Researcher: The target is glutathione peroxidase from Comamonadaceae: MTNTTERPALPDHLSIDPRSPHHVAAVFEHDIGIRFNDKERMDVEEYCVSEGWIKVPAGKTVDRKGKPLLIKLKGKVEAFYR

The starting nanobody, numbered sequentially along the chain: QVQLQESGGGLVQAGGSLRLSCAASGSLFGILEMGWYRQAPGKQRELVAAIDRGGSLLYANSVKGRFTISRDNAANTVYLQMNSLKPEDTAVYYCNVLKKEEGLSAKNYWGQGTQVTVSS

Computed backbone of the complex, before any changes:
């Protein structure tokens, strides 16, 4: 039995990082928007709806591996397909 | 938009070597990962090797120890050194770039592919 939806349900926890265990490649075939405290953010790299946080770059700062330094912001999170 | 130009494919005898190159141009901000996939006739496209923006390497088990991915950041170019080639490596090899877009979006960009044929 195959469930053939064009857009799979967005997971509770999702990361853009392909090395993350929370990366779900199928959802990234679509454009994903994030609202944080009822305002859309364009810079989100990871979210968790149930725990109520997003991770965003802290400016242009990078860690020792050259990846953006992320900060966690706690609040109301809504993920949606555009 | 990202444009990808592949080169270096061809016909080689088993045990031989090839080096693939992929030059990226266009809007290169936000690249998350660059790499190589391959697709043999009748099979699904599969990851061969990838390098992320932090330099972390990933290889398919079938190519570990034989293939090496590397990147020249100044030239926005990724390389795949393929040694000890086997007939099973015969496939079209595709360059891939994963680029972050606005929100929590990412887009894959693909080259047109380059044929690698390994004869016994």
């Amino acid at each position: 039995m195959t469930n053939t939806t064009e857009r799979p349900a967005l997971p509770d926890h999702l990361s853009i990082d392909p090395r993350s265990p929370h990366h779900v490649a199928a959802v990234f075939e679509h454009d994903i928007g994030i609202r944080f405290n009822d305002k859309e953010r364009m810079d989100v790299e990871e979210y968790c709806v149930s725990e109520g946080w997003i991770k965003v770059p802290a400016g242009k700062t990078v860690d020792r591996k050259g990846k953006p330094l992320l900060i966690k912001l706690k609040g109301k999170v809504e993920a949606f397909y555009r | 938009q990202v444009q990808l130009q592949e080169s270096g494919g061809g016909l080689v005898q088993a045990g031989g070597s090839l080096r693939l190159s992929c030059a990226a141009s266009g809007s290169l901000f936000g690249i998350l990962e660059m790499g190589w996939y391959r697709q043999a006739p009748g099979k699904q496209r599969e990851l061969v090797a990838a390098i992320d923006r932090g330099g972390s390497l990933l290889y398919a088990n079938s190519v570990k120890g034989r293939f090496t991915i590397s990147r020249d950041n100044a030239a926005n170019t990724v390389y795949l050194q393929m040694n000890s080639l086997k007939p099973e490596d015969t496939a079209v090899y595709y360059c891939n770039v994963l680029k972050k877009e606005e929100g929590l979006s990412a887009k894959n960009y693909w080259g047109q592919g380059t044929q690698v044929t390994v004869s016994s």

Modeller: All structures and effects here are computed, judged from a predicted interface with nothing measured in a lab.

Researcher: The first step mutates the binder's CDR3: Gly103 to Leu and Ser105 to Tyr. Gly103 forms backbone hydrogen bonds with target Met42 and Val44, and Ser105 bonds to target Ile32's backbone. What happens?

Modeller: The predicted effect is negative, so the starting design remains the reference, our best so far. No reliable binding mode emerges, and either larger side chain could be responsible.

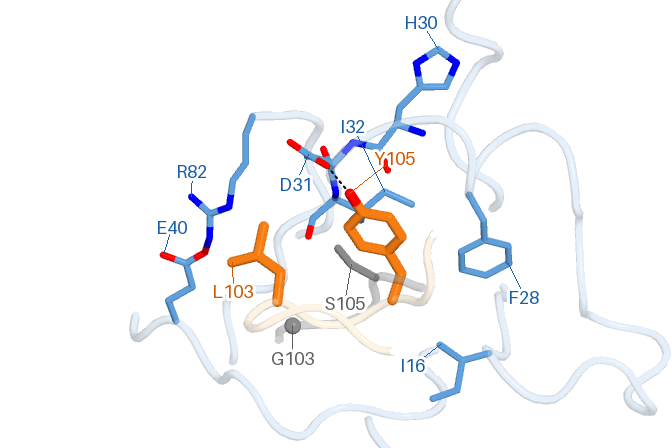
Gly103 to Leu and Ser105 to Tyr near target Asp31, Ile32 and Arg82, with old side chains gray, new ones orange and target residues blue. Throughout, dashed lines are the polar contacts of just the one model drawn; the discussion ignores those that don't recur across predictions.

Researcher: What about Leu104 to Met? That leucine sits among target Leu14, Ile16, Ile32, Ile34, Val44, Glu45 and Tyr47.

Modeller: It is predicted to boost binding and becomes the reference. Methionine keeps those contacts and the backbone bond to Ile32, and adds target Ser15 and Glu46. Its longer, flexible chain probably fills this largely hydrophobic pocket better.

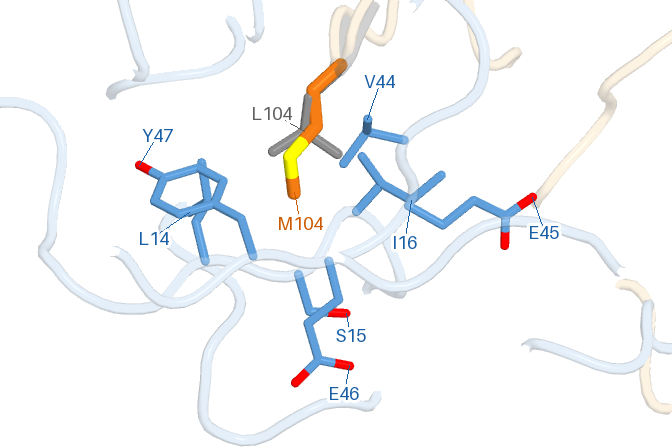
Leu104 to Met with target Leu14, Ile16, Val44 and Tyr47.

Researcher: And Gly103 to Tyr alone, where the backbone pairs with target Met42 and Val44?

Modeller: That is expected to hurt. Tyrosine reaches target Gly33 and Glu40 and hydrogen-bonds to Arg82, but the Val44 bond disappears. A side chain here may disturb the loop's fit.

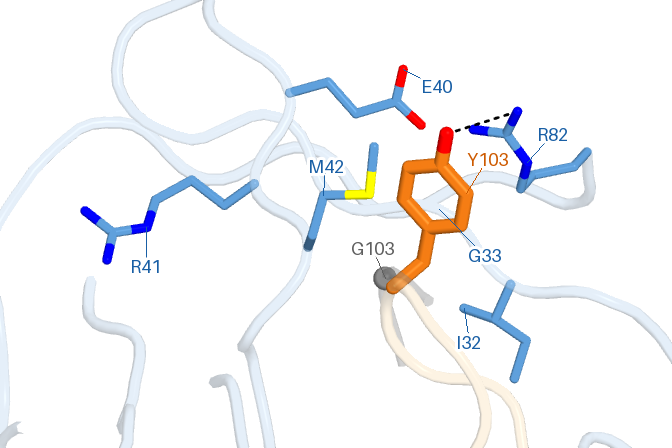
Gly103 to Tyr with target Gly33, Glu40, Met42 and Arg82.

Researcher: Next are Leu58 to Asn, in CDR2 against target Arg19, and Met104 to Tyr, in the pocket.

Modeller: Together they are predicted to destabilize the complex severely, leaving no trustworthy placement. A rigid ring may not fit the pocket, though Asn58 could also contribute.

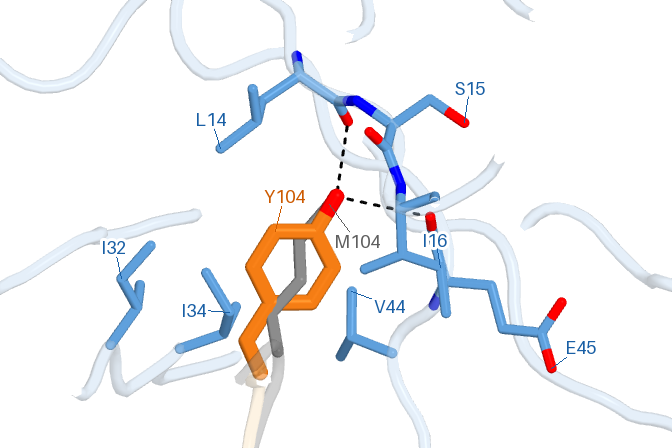
Met104 to Tyr with target Leu14, Ile16, Ile32 and Val44.

Researcher: How about Leu32 to Ile in CDR1, with Lys100 to Arg? Both touch target Ile16, and the lysine also meets Asp43 and Glu45 and bonds to the Met42 and Val44 backbones.

Modeller: The predicted effect is negative. Binder Ile32 adds target Pro18, and Arg100 forms a salt bridge with Glu45, but the lysine's backbone bonds vanish. Those may matter more, although neither mutation is isolated.

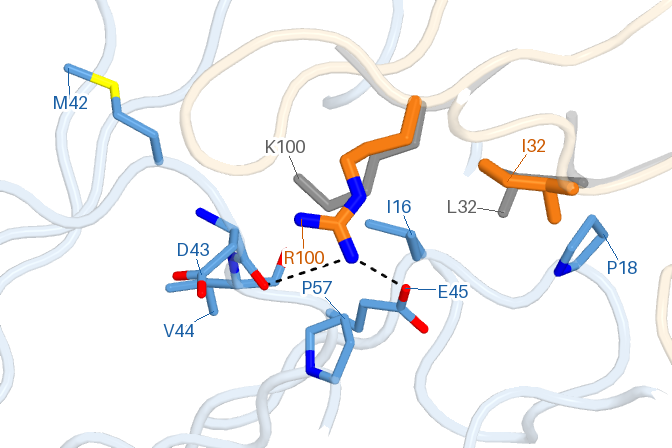
Leu32 to Ile and Lys100 to Arg with target Ile16, Pro18, Val44 and Glu45.

Researcher: Then Leu57 to Val and Gly103 to Val? Leu57 only grazes target Arg19, while Gly103 makes its backbone bonds.

Modeller: This pair is predicted to diminish binding sharply, with no dependable docked arrangement. I suspect branched Val103 crowds the paired backbones, but cannot separate it from Val57.

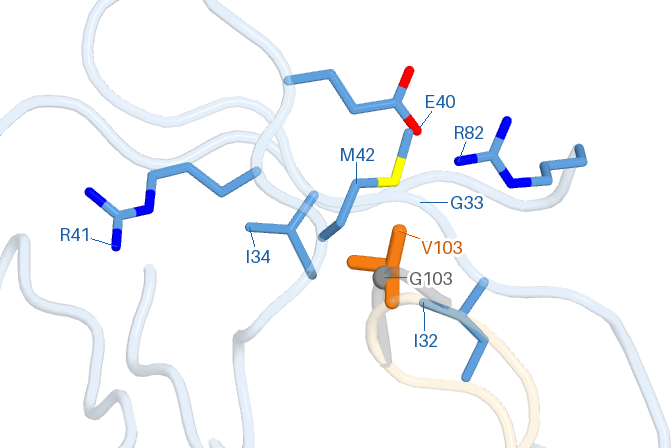
Gly103 to Val with target Ile32, Met42 and Arg82.

Researcher: What of Ser56 to Glu and Ser105 to Lys? These serines hydrogen-bond to target Arg19 and Ile32, respectively.

Modeller: They are expected to hurt. Glu56 gains a salt bridge with target Lys67 but keeps only the backbone bond to Arg19. Lys105 loses the Ile32 bond, and binder residues 103 and 104 lose backbone bonds too, suggesting a loosened CDR3.

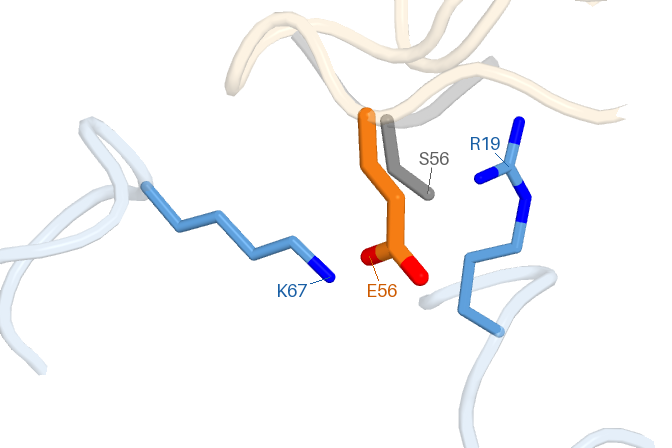
Ser56 to Glu with target Arg19 and Lys67.

Researcher: And Leu57 to Arg, at that glancing contact with target Arg19?

Modeller: The predicted effect is neutral, so the reference stands. Arginine also just brushes Arg19, so this side chain probably contributes little.

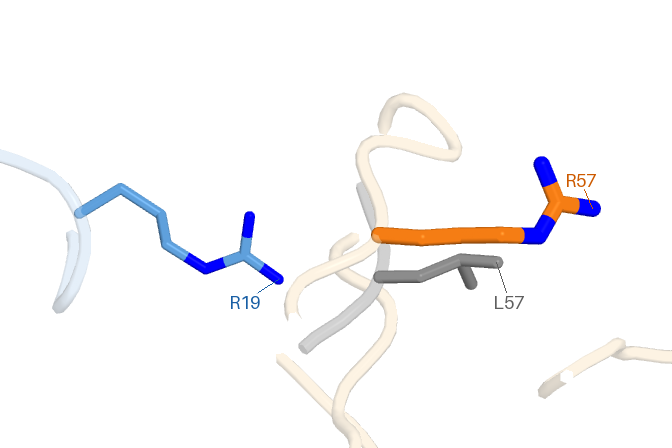
Leu57 to Arg with target Arg19.

Researcher: Now Asp52 to Asn and Ala106 to Leu. Asp52 forms a salt bridge with target Arg19 but lies near Asp17, and Ala106 touches target Phe28.

Modeller: These are predicted to stabilize the complex, and both enter the reference alongside Met104. Asn52 still rests against Arg19, giving up the salt bridge but escaping the like charge. Leu106 spans target Ile16 and Phe28. Less repulsion, more hydrophobic burial or both could explain the gain.

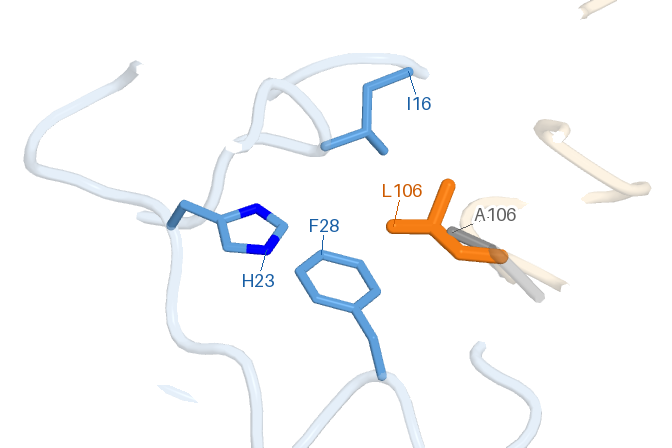
Ala106 to Leu with target Ile16, His23 and Phe28.

Researcher: How does Gly103 to Leu fare alone, given glycine's bonds to target Met42 and Val44?

Modeller: It is predicted to diminish binding. Leucine touches target Gly33, Met42 and Arg82, but both backbone bonds go, and neighbouring binder residues lose contacts. The loop seems to need glycine's compactness or flexibility.

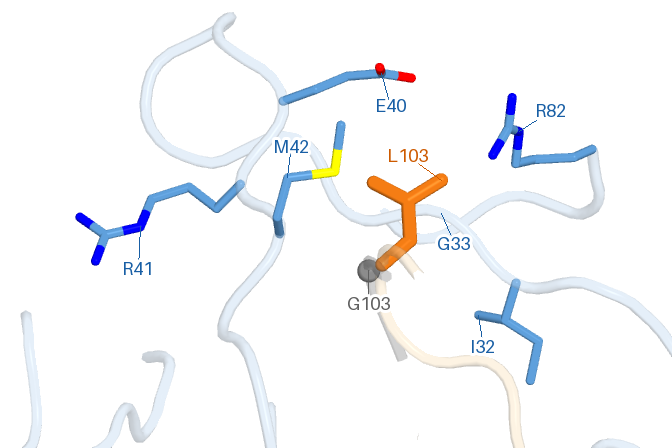
Gly103 to Leu with target Gly33, Met42 and Arg82.

Researcher: What about Leu57 to Phe, beside target Arg19, with Leu98 to Asn, which replaces the CDR3 contact on target Pro18?

Modeller: The predicted effect is strongly negative. Neither new residue holds a lasting contact, and binder Glu33, Asn52 and Ser56 lose interactions with Arg19. Removing hydrophobic cover from Pro18 may unseat this target loop, though Phe57 could share the blame.

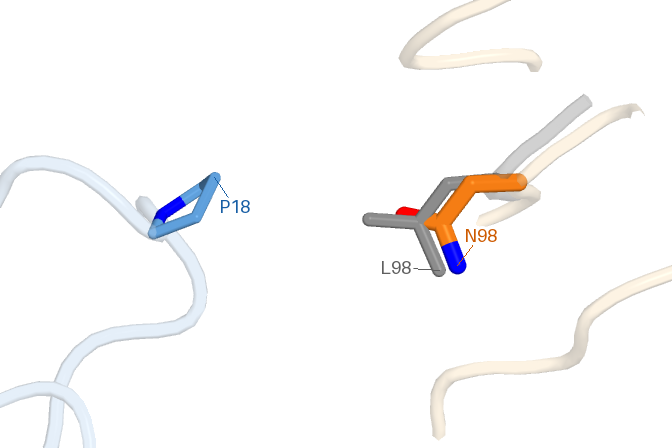
Leu98 to Asn with target Pro18.

Researcher: And Leu106 to Met, where leucine covers target Ile16 and Phe28?

Modeller: This is expected to hurt. Methionine keeps both and adds target His23, so the contacts don't explain the loss.

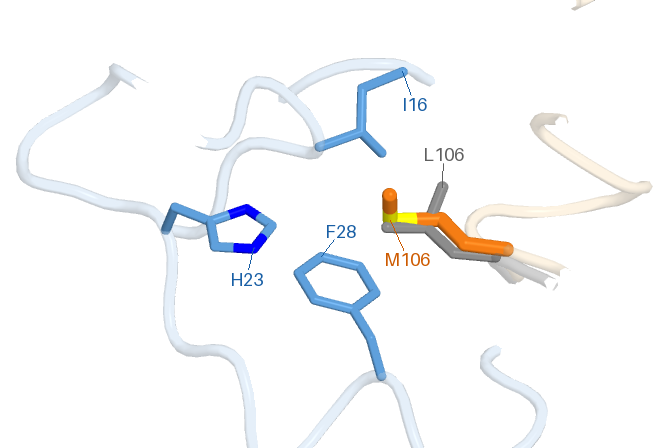
Leu106 to Met with target Ile16, His23 and Phe28.

Researcher: Next come Leu98 to Thr, against target Pro18, and Ser105 to Arg, at the bond to target Ile32.

Modeller: They are predicted to destabilize the complex greatly. Thr98 drifts off Pro18, Arg105 merely skims Asp31 and Ile32, and binder Gly103 loses its Val44 bond. Both original side chains plausibly serve as anchors, but their shares are unresolved.

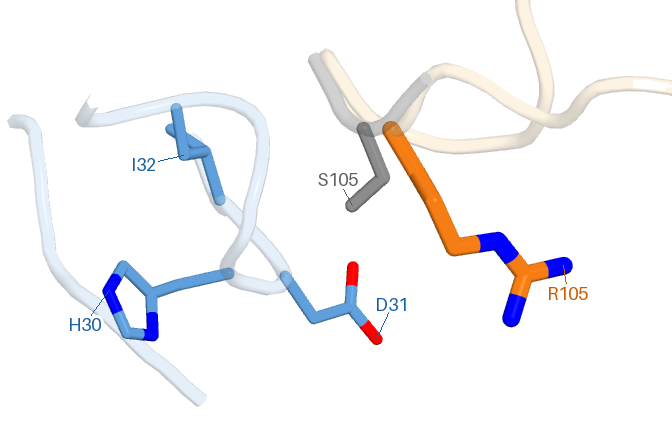
Ser105 to Arg with target His30, Asp31 and Ile32.

Researcher: What of Leu58 to Ile and Gly103 to Thr? Leu58 now touches target Arg19 only lightly, and Gly103 pairs with Met42 and Val44.

Modeller: The predicted effect is negative. Ile58 leans on Arg19, but binder Asn52 and Ser56 let go of it. Thr103 meets target Arg82 and loses the backbone pairing, which fits glycine being preferred, though either mutation may contribute.

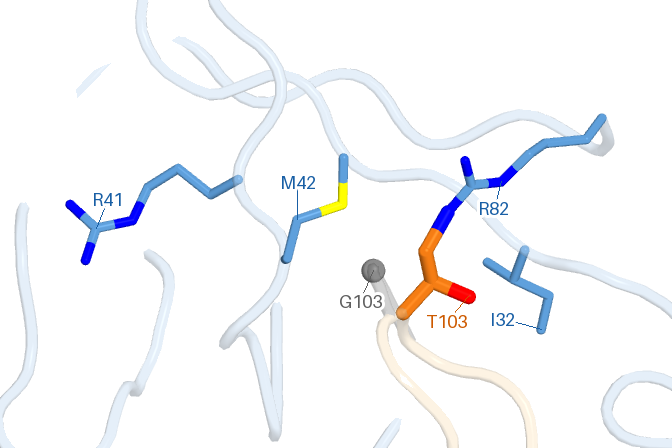
Gly103 to Thr with target Ile32, Met42 and Arg82.

Researcher: Then Ala50 to Ser and Leu57 to Pro, both in CDR2 and scarcely reaching target Arg19?

Modeller: The pair is expected to help and joins the reference. Both remain marginal contacts. Elsewhere, binder Glu33 gains target Pro18 while nearing Asp17's like charge, and Met104 gains Phe28 but loses Glu46. Proline might stiffen CDR2, but the contacts offer no clear explanation.

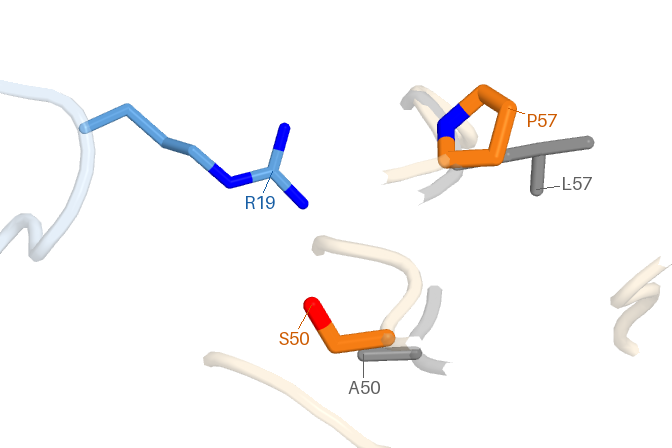
Ala50 to Ser and Leu57 to Pro with target Arg19.

Researcher: And Ser50 to Asp with Ser56 to Asp? Ser50 is at the fringe of target Arg19, and Ser56 makes a backbone bond to it.

Modeller: Predicted binding is essentially unchanged, so the reference stays. Asp50 forms a salt bridge with Arg19 and Asp56 keeps the backbone bond, but binder Leu58 loses its Arg19 contact. The gain and loss may cancel.

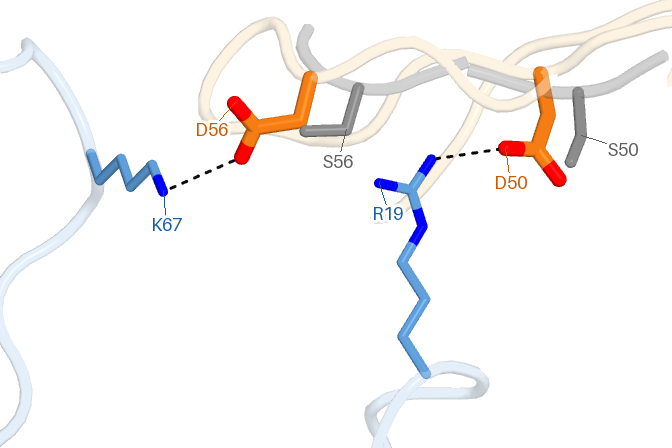
Ser50 to Asp and Ser56 to Asp with target Arg19 and Lys67.

Researcher: Which design is best overall?

Modeller: The one carrying Ser50, Asn52, Pro57, Met104 and Leu106, with a confidently modelled interface and predicted binding far better than at the start: QVQLQESGGGLVQAGGSLRLSCAASGSLFGILEMGWYRQAPGKQRELVASINRGGSPLYANSVKGRFTISRDNAANTVYLQMNSLKPEDTAVYYCNVLKKEEGMSLKNYWGQGTQVTVSS

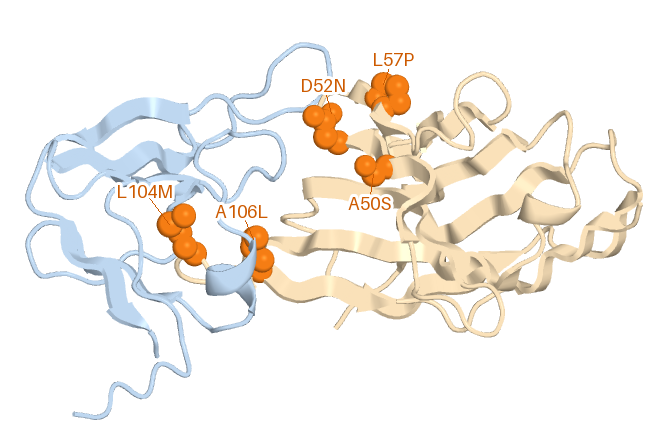
The final complex, with the target pale blue, the binder pale orange and side chains that differ from the start as orange spheres.

Researcher: So what does this target want from a binder?

Modeller: The predictions favor a CDR3 that combines backbone hydrogen bonds with a snug hydrophobic fit. Binder Met104 fills the pocket around target Leu14, Ile16, Ile32, Ile34, Val44 and Tyr47, and Leu106 covers Ile16 and Phe28. Around them, the favored residues are glycine at 103 against the Met42 backbone, a small hydroxyl at 105 for Ile32, lysine at 100 and leucine at 98 over Pro18, though the evidence for those last three comes from paired mutations.

Target Arg19 is held by binder Glu33, Asn52, Ser56 and Leu58, and the predictions favor neutral Asn52, near Asp17, at least alongside Leu106. They disfavor the larger residues tried at 103, and combinations with bulk at 105, polar residues at 98 or tyrosine at 104. Extra salt bridges bring no predicted gain in these steps, where they come at the cost of existing contacts.